User: The target is the doublecortin domain of mouse doublecortin domain-containing protein 2C.

Target sequence: KTILVYRNGDQFYVGRKFVFSRRRVANFEALLEQLTEQVEVPFGVRRLYTPTRGHPVLGLDALQTGGKYVAAGRERFKKLDYI

Starting antibody Fv, each chain numbered sequentially: VH: EVQLVESGGGLVQPGGSLRLSCAASGFTLSNYEMNWVRQAPGKGLEWVGEIRTKLLSSTTHYAESVKGRFTISRDDSKNSLYLQMNSLKTEDTAVYYCARDDFNESNSNSGFLPMDPWGQGTTVTVSS VL: DIVMTQTPLSLSVTPGQPASISCKSSQSLVPWNGDTFLNWVLQKPGQSPQRLIYEVSNRDSGVPDRFSGSGSGTDFTLKISRVEAEDVGVYYCMQGLPTDTFGQGTKLEIK

Backbone model:
């Protein structure tokens, strides 16, 4: 799957393309660990949100190829024009 | 009412093992990050480790001082958290608390509110 | 790892007088996205710890308004405007990034 990942609270952050497969990413926690390495979220990625309404992503199966998501740590979703 | 109750403390010799339990009521334990924190006699609070939510595969992290010797686990059917302590040292003598990080992953408006509630504690004494 | 340093470690106060406790972090606790996870915990004699203030300045339910928290970046302060006998105990600052860590504690006593 290919997704575009933004950074919570930063409307100027250029979305980062992230390509993954179920073979290389066993579970949702493993995805967040890889995003922590690639997306510059201080203190690590703990949540993903939908960009417009801020709905939490509750697992790998909720991710869609071509989907856009906002990466966050433990902070609340910040409603901004990410896209 | 949200409540945590620890049990299983006692006297153990150096090198021994002990398993602590933390029974949760008023919330579903697997939806929250849970912590063990200890307090040696006359000393301050020391974070021991955490277990993450079921969504995050219940992964665990530990303080360097206990890594490799302590294991945190959870039994969802009993709504209970455990701390397995092996190769105990006299330095592990402390009151052990479990504490919840109030952080609901299903709610985008939920902030991170650490360490509420705390249990009442259970005492572990490691002595020859 | 973030180190939390409290001063003073011990404080003796006449009832009715103010008290102030400082907490300094080894790194800034204000991420660029705005939320600051600096908390204060009180452990009264013979009791388990309980959270007093969250996110720098917000009092937990039931906490008297004589308690106030402030600060930003690396420097944080807990103030008690008029100390009462029930306020005795050990005060800890703590932060939750990336994992939970505590200051050394400040013991508050009544003169």
């Amino acid at each position: 799957k290919t997704i575009l990942v933004y950074r919570n609270g930063d409307q100027f952050y250029v979305g980062r393309k992230f390509v993954f497969s179920r073979r290389r990413v066993a579970n949702f926690e493993a995805l967040l660990e890889q995003l922590t390495e690639q997306v510059e979220v201080p203190f690590g990625v703990r949540r993903l949100y939908t960009p417009t309404r801020g709905h939490p992503v509750l697992g790998l199966d909720a991710l869609q190829t071509g989907g856009k998501y906002v990466a966050a740590g433990r902070e609340r979703f910040k409603k901004l024009d990410y896209i | 009412e949200v409540q945590l109750v620890e049990s299983g403390g006692g006297l153990v010799q150096p090198g021994g093992s002990l398993r602590l339990s933390c029974a949760a009521s008023g919330f579903t334990l697997s939806n929250y990050e849970m912590n063990w924190v200890r307090q040696a006699p006359g000393k301050g609070l020391e974070w021991v480790g955490e277990i993450r939510t079921k969504l995050l595969s219940s992964t665990t992290h530990y303080a360097e001082s206990v890594k490799g010797r302590f294991t945190i686990s959870r039994d969802d059917s009993k709504n209970s958290l455990y701390l397995q302590m092996n190769s105990l040292k006299t330095e592990d003598t402390a009151v052990y608390y479990c504490a919840r990080d109030d952080f609901n992953e299903s709610n985008s408006n939920s902030g991170f509110l650490p360490m509420d509630p705390w249990g009442q504690g259970t005492t572990v004494t490691v002595s020859s | 790892d973030i180190v939390m340093t409290q001063t003073p470690l011990s404080l003796s106060v006449t009832p009715g007088q103010p008290a102030s406790i400082s907490c300094k972090s080894s790194q800034s606790l204000v991420p660029w996205n705005g939320d600051t996870f600096l908390n204060w915990v009180l452990q009264k004699p013979g009791q388990s710890p309980q959270r007093l203030i969250y996110e720098v300045s917000n009092r937990d339910s039931g906490v008297p308004d004589r308690f106030s928290g402030s600060g930003s970046g690396t420097d944080f302060t807990l103030k008690i405007s008029r100390v009462e006998a029930e306020d005795v105990g050990v005060y800890y600052c703590m932060q939750g990034l990336p994992t939970d860590t505590f200051g050394q504690g400040t013991k508050l006593e009544i003169k």

Model: All structures and effects on binding discussed here are computed, not measured.

User: The first candidate combines heavy-chain L56H and S108P. L56 rests on target E29, while S108 touches target Y49 and hydrogen-bonds to the G54 backbone. Is predicted binding stronger or weaker?

Model: Stronger, so this becomes the reference. H56 still rests on target E29 and adds hydrogen bonds to E29 and R47, while P108 lies against target P56. Histidine may suit that charged patch and proline may stiffen the loop, but neither can be credited alone.

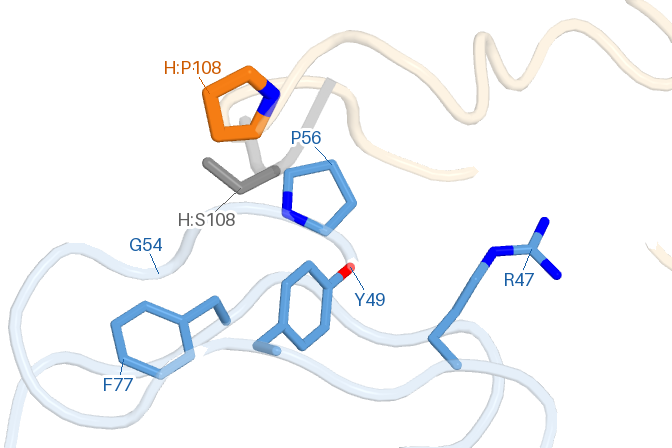
Heavy-chain S108P (old side chain gray, new orange), with target R47, Y49, G54 and P56 in blue. Only one of the repeated predictions is pictured each time, with dashes for its possible hydrogen bonds; a bond that most other predictions lack is treated as absent in the text.

User: Light-chain N33 hydrogen-bonds to target E75, and light-chain D100 forms a salt bridge with target R74. What is the impact of N33D with D100N?

Model: Predicted binding is essentially unaffected, and the reference stays. D33 sits against target G9, and N100 only grazes R74. The lost bonds may be dispensable, or offset by new hydrogen bonds elsewhere.

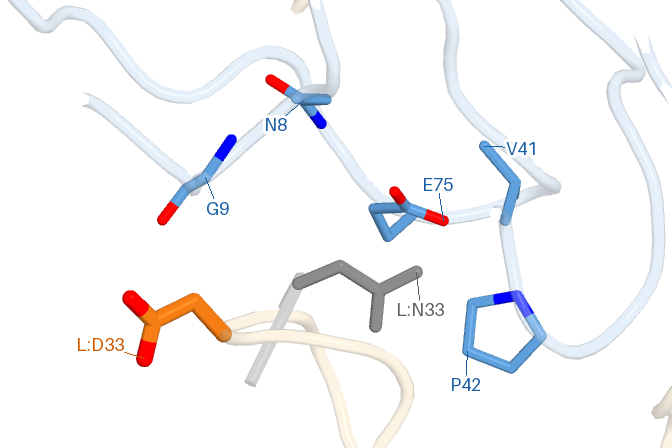
Light-chain N33D, with target N8, G9 and E75.

User: Light-chain W32 covers target R7, N8, G9, D10 and P42. Can I order W32E without losing binding?

Model: Binding is expected to hold steady, though the substitution is not adopted. E32 just brushes target G9, while light-chain N33 shifts from target E75 to N8 and G9, perhaps compensating for the missing ring.

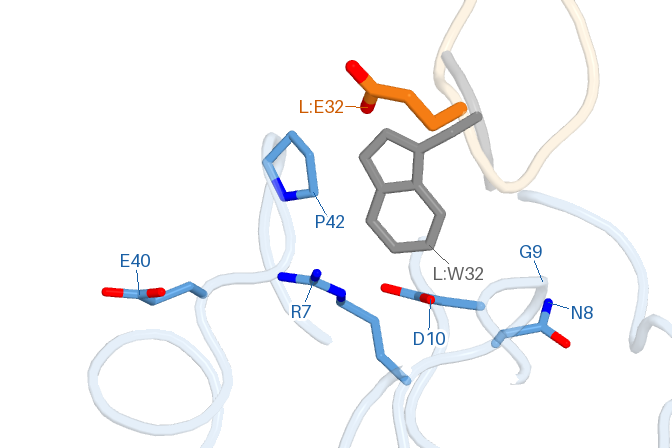
Light-chain W32E, with target R7, N8, G9, D10 and P42.

User: In which direction does light-chain D100W push binding, given that the aspartate pairs with target R74?

Model: Upward in the predictions, making this the reference. W100 hardly contacts R74, which also loses its bonds to heavy-chain E33 and E50 and light-chain G96. However, heavy-chain F103, S110 and G111 gain contacts with target R46, R47 and R74, respectively. Since the candidate with asparagine here brings no gain, tryptophan's bulk may help by repositioning the neighboring loop.

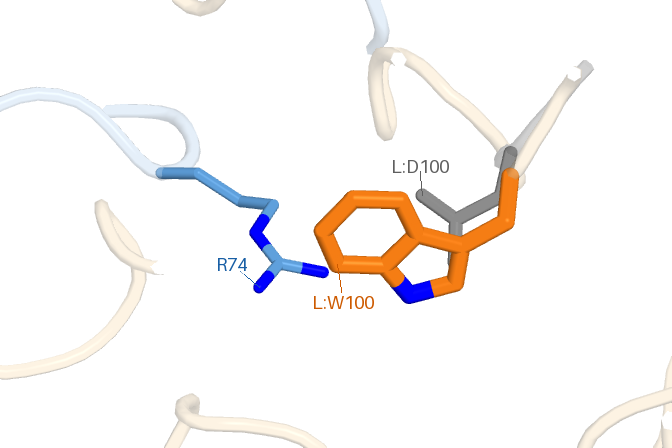
Light-chain D100W, with target R74.

User: Heavy-chain F112 lies against target R74, E75 and R76. Is the F112K candidate stronger or weaker?

Model: Weaker, by prediction, so F112 stays. Lysine keeps only the R76 contact, and heavy-chain N104 and N107 lose backbone hydrogen bonds to target R47. A positive charge probably suits these arginines less well than a flat aromatic ring does.

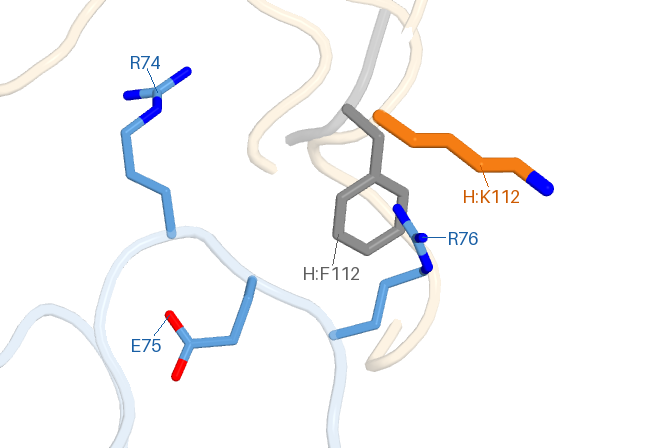
Heavy-chain F112K, with target R74, E75 and R76.

User: Heavy-chain E33 forms a salt bridge with target R46. How does E33Y affect binding strength?

Model: Predicted strength increases slightly, and this becomes the reference. Y33 only skims target R46 and R74, but light-chain G96 and P98 regain backbone hydrogen bonds to R74 and R46, respectively. The small benefit may therefore be indirect.

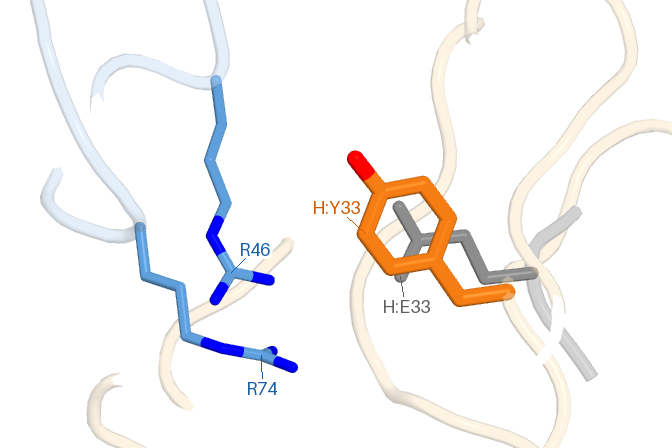
Heavy-chain E33Y, with target R46 and R74.

User: Heavy-chain F103 leans on target R46 and R47. Can I make F103W without sacrificing binding?

Model: Yes, modelled binding is about level, which leaves the reference unchanged. W103 keeps both contacts and reaches target R74, while heavy-chain N104 loses its hydrogen bond to R47. Either aromatic ring seems adequate against these arginines.

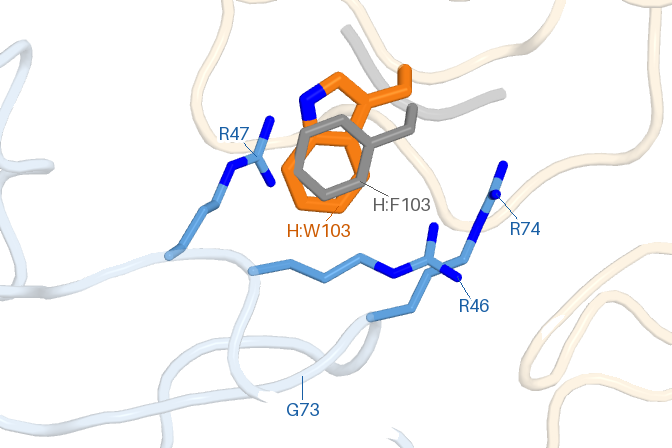
Heavy-chain F103W, with target R46, R47 and R74.

User: Heavy-chain E105 only grazes target L58. Which way does E105L move binding?

Model: Sharply downward in the predictions, so E105 stays. Leucine settles against target R47 and L58, but heavy-chain H56 loses its hydrogen bond to target E29 and its contact with R46. Glutamate may provide longer-range attraction to the arginines or favor a useful loop shape, neither of which extra packing would replace.

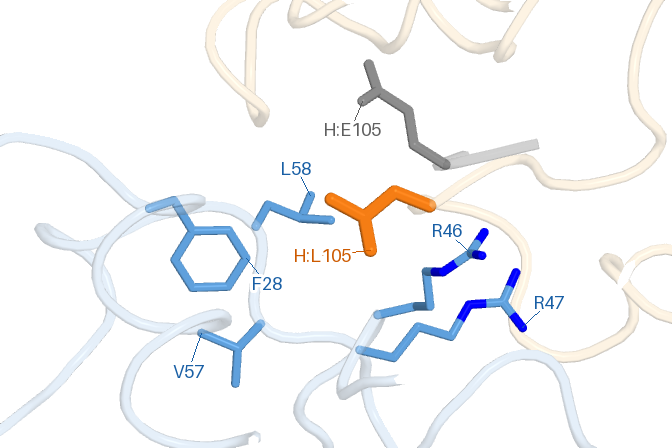
Heavy-chain E105L, with target R46, R47 and L58.

User: Light-chain P98 touches target F43, and its backbone hydrogen-bonds to target R46. Stronger or weaker with P98A?

Model: Neither; predicted binding is about equal, and P98 is retained. Alanine preserves the F43 contact but loses the hydrogen bond, suggesting that neither that bond nor the proline ring is essential.

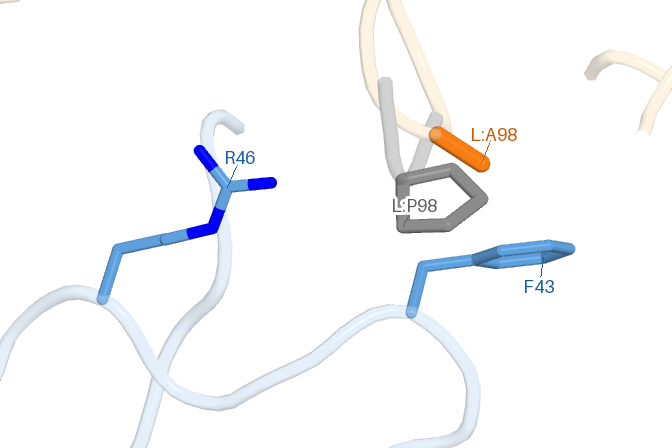
Light-chain P98A, with target F43 and R46.

User: Light-chain G96 makes a backbone hydrogen bond to target R74. What does G96Y do to binding?

Model: Computed binding strength decreases, so glycine stays. Tyrosine presses against R74, but the hydrogen bond disappears, as does the contact between light-chain W100 and R74. A large side chain probably crowds the space around this arginine.

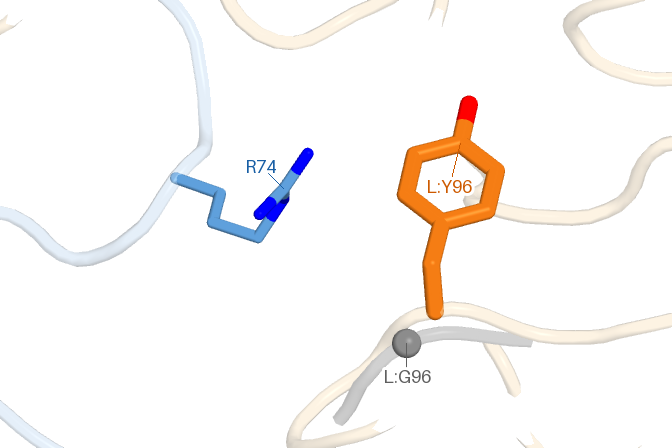
Light-chain G96Y, with target R74.

User: Light-chain W32 still spans target R7 through D10 and P42. Is W32Q safe to order?

Model: Yes, binding is predicted to hold, though the reference keeps tryptophan. Glutamine hydrogen-bonds to target E75 and the N8 backbone. With glutamate also tolerated, this largely polar patch does not appear to need a big ring.

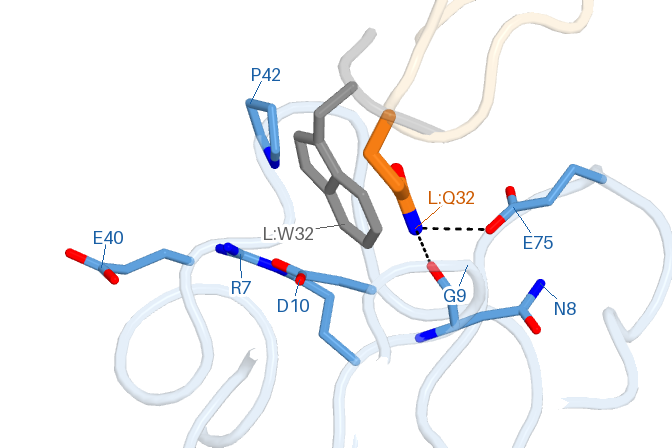
Light-chain W32Q, with target R7, N8, D10, P42 and E75.

User: Heavy-chain E50 now makes only marginal contact with target R46. Where does E50W take binding?

Model: Slightly downward, as modelled, so it is not carried forward. W50 scarcely reaches target R74, while heavy-chain H56 trades its packing against target E29 and R46 for a hydrogen bond to R46. The added bulk may disturb its neighbors while offering little itself.

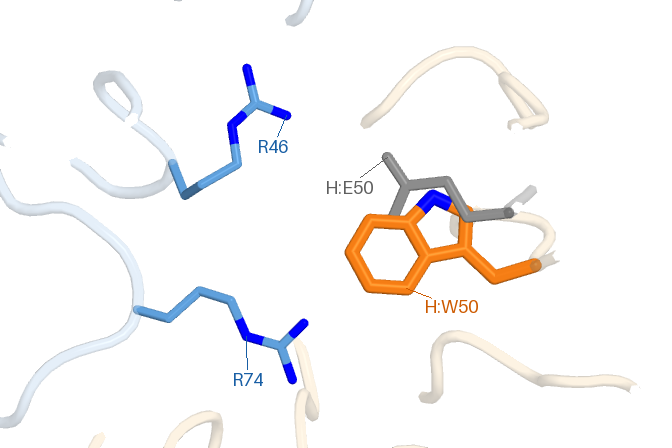
Heavy-chain E50W, with target R46 and R74.

User: Heavy-chain L55 nestles against target F28 and L58. Which word fits L55A, stronger or weaker?

Model: Weaker is the prediction, so leucine remains. Alanine makes only glancing contact with target F28, E29 and L58. Its methyl group is probably too short to cover the hydrophobic patch.

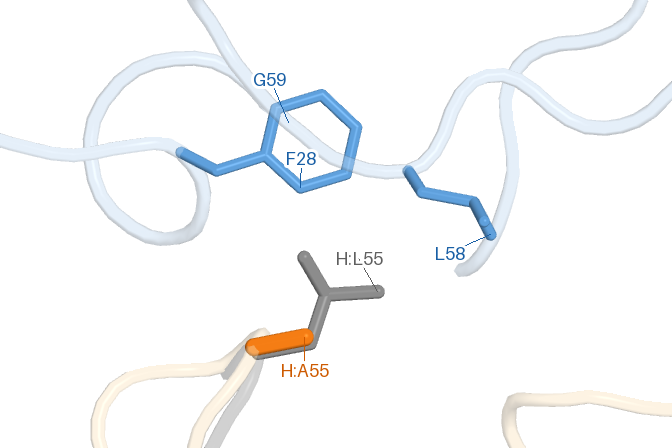
Heavy-chain L55A, with target F28, L58 and G59.

User: Heavy-chain E105 brushes target L58, and the heavy-chain G111 backbone hydrogen-bonds to target R74. What is the effect of E105L together with G111E?

Model: Predicted binding falls steeply, and the reference stands. L105 rests on target L58, E111 finds no lasting target contact, and heavy-chain H56 again loses its bond to target E29. E105L alone already gives a large predicted drop, so the contribution of G111E is unclear.

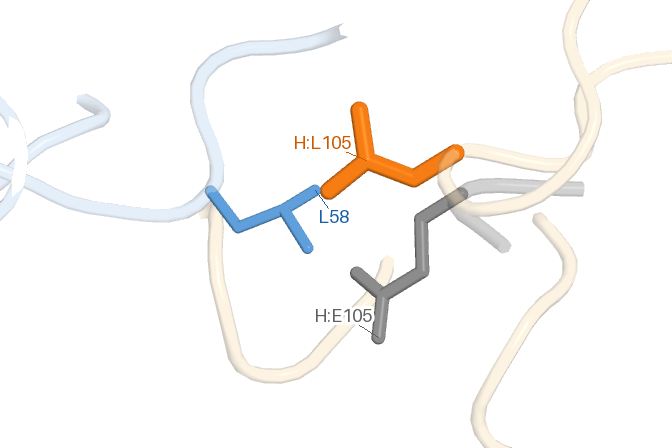
Heavy-chain E105L, with target L58.

User: Heavy-chain T59 lightly touches target E29. Can I order T59D without worrying about binding?

Model: Yes, it is expected to stay about the same, and the reference keeps T59. Aspartate lands near target E29 and E33, both also negative. The contacts do not explain why that repulsion has no evident cost.

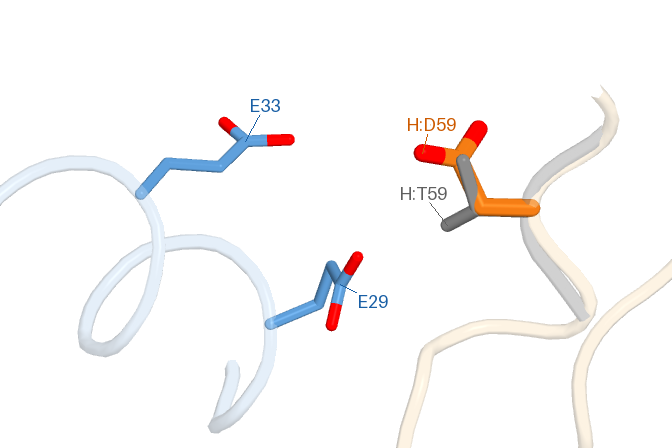
Heavy-chain T59D, with target E29 and E33.

User: Light-chain E55 forms a salt bridge with target R76. In which direction does E55W push binding?

Model: Downward, by prediction, so E55 is kept. Tryptophan lies against target R74 and E75, the salt bridge is gone, and heavy-chain L55 loses its contact with target F28. The new packing apparently cannot make up for the charge pair and the shifts elsewhere.

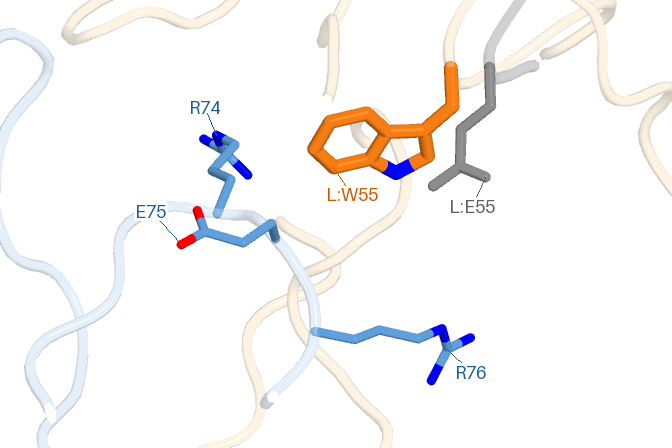
Light-chain E55W, with target R74, E75 and R76.

User: Which design is best overall?

Model: The one carrying heavy-chain E33Y, L56H and S108P with light-chain D100W. It is predicted to bind far better than the starting antibody, and its interface is modelled with confidence.

Final sequence: VH: EVQLVESGGGLVQPGGSLRLSCAASGFTLSNYYMNWVRQAPGKGLEWVGEIRTKLHSSTTHYAESVKGRFTISRDDSKNSLYLQMNSLKTEDTAVYYCARDDFNESNPNSGFLPMDPWGQGTTVTVSS VL: DIVMTQTPLSLSVTPGQPASISCKSSQSLVPWNGDTFLNWVLQKPGQSPQRLIYEVSNRDSGVPDRFSGSGSGTDFTLKISRVEAEDVGVYYCMQGLPTWTFGQGTKLEIK

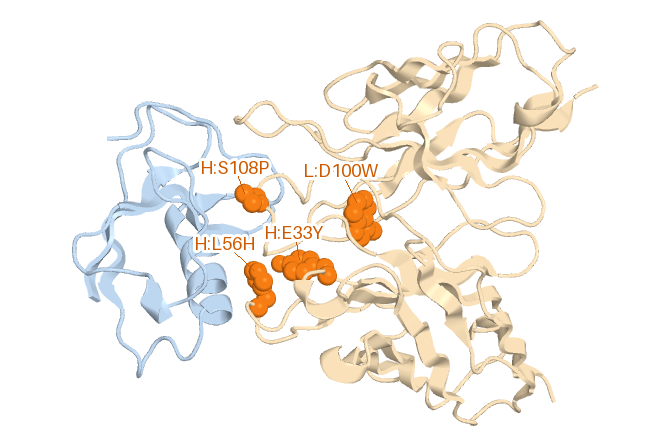
The final complex, with the target pale blue, the antibody pale orange and the substituted side chains as orange spheres.

User: What does this target want from a binder?

Model: The predictions favor surrounding target R46, R47, R74 and R76 with aromatic rings, backbone hydrogen bonds and selected acids. That means phenylalanine or tryptophan at heavy-chain 103, phenylalanine at heavy-chain 112, glycine at light-chain 96 and glutamate at light-chain 55. Not every salt bridge is needed: tryptophan is preferred to the acid at light-chain 100, and tyrosine is slightly preferred at heavy-chain 33.

They also favor leucine at heavy-chain 55 against target F28 and L58, and heavy-chain H56 beside target E29 in combination with heavy-chain P108. Light-chain 32 and 98 and heavy-chain 59 tolerate the substitutions tried.

The changes to avoid, on these predictions, are a positive charge at heavy-chain 112, a shortened side chain at heavy-chain 55, and large rings at light-chain 55 or 96 or, more mildly, heavy-chain 50. The costliest is replacing heavy-chain E105 with leucine, even though that glutamate hardly contacts the target.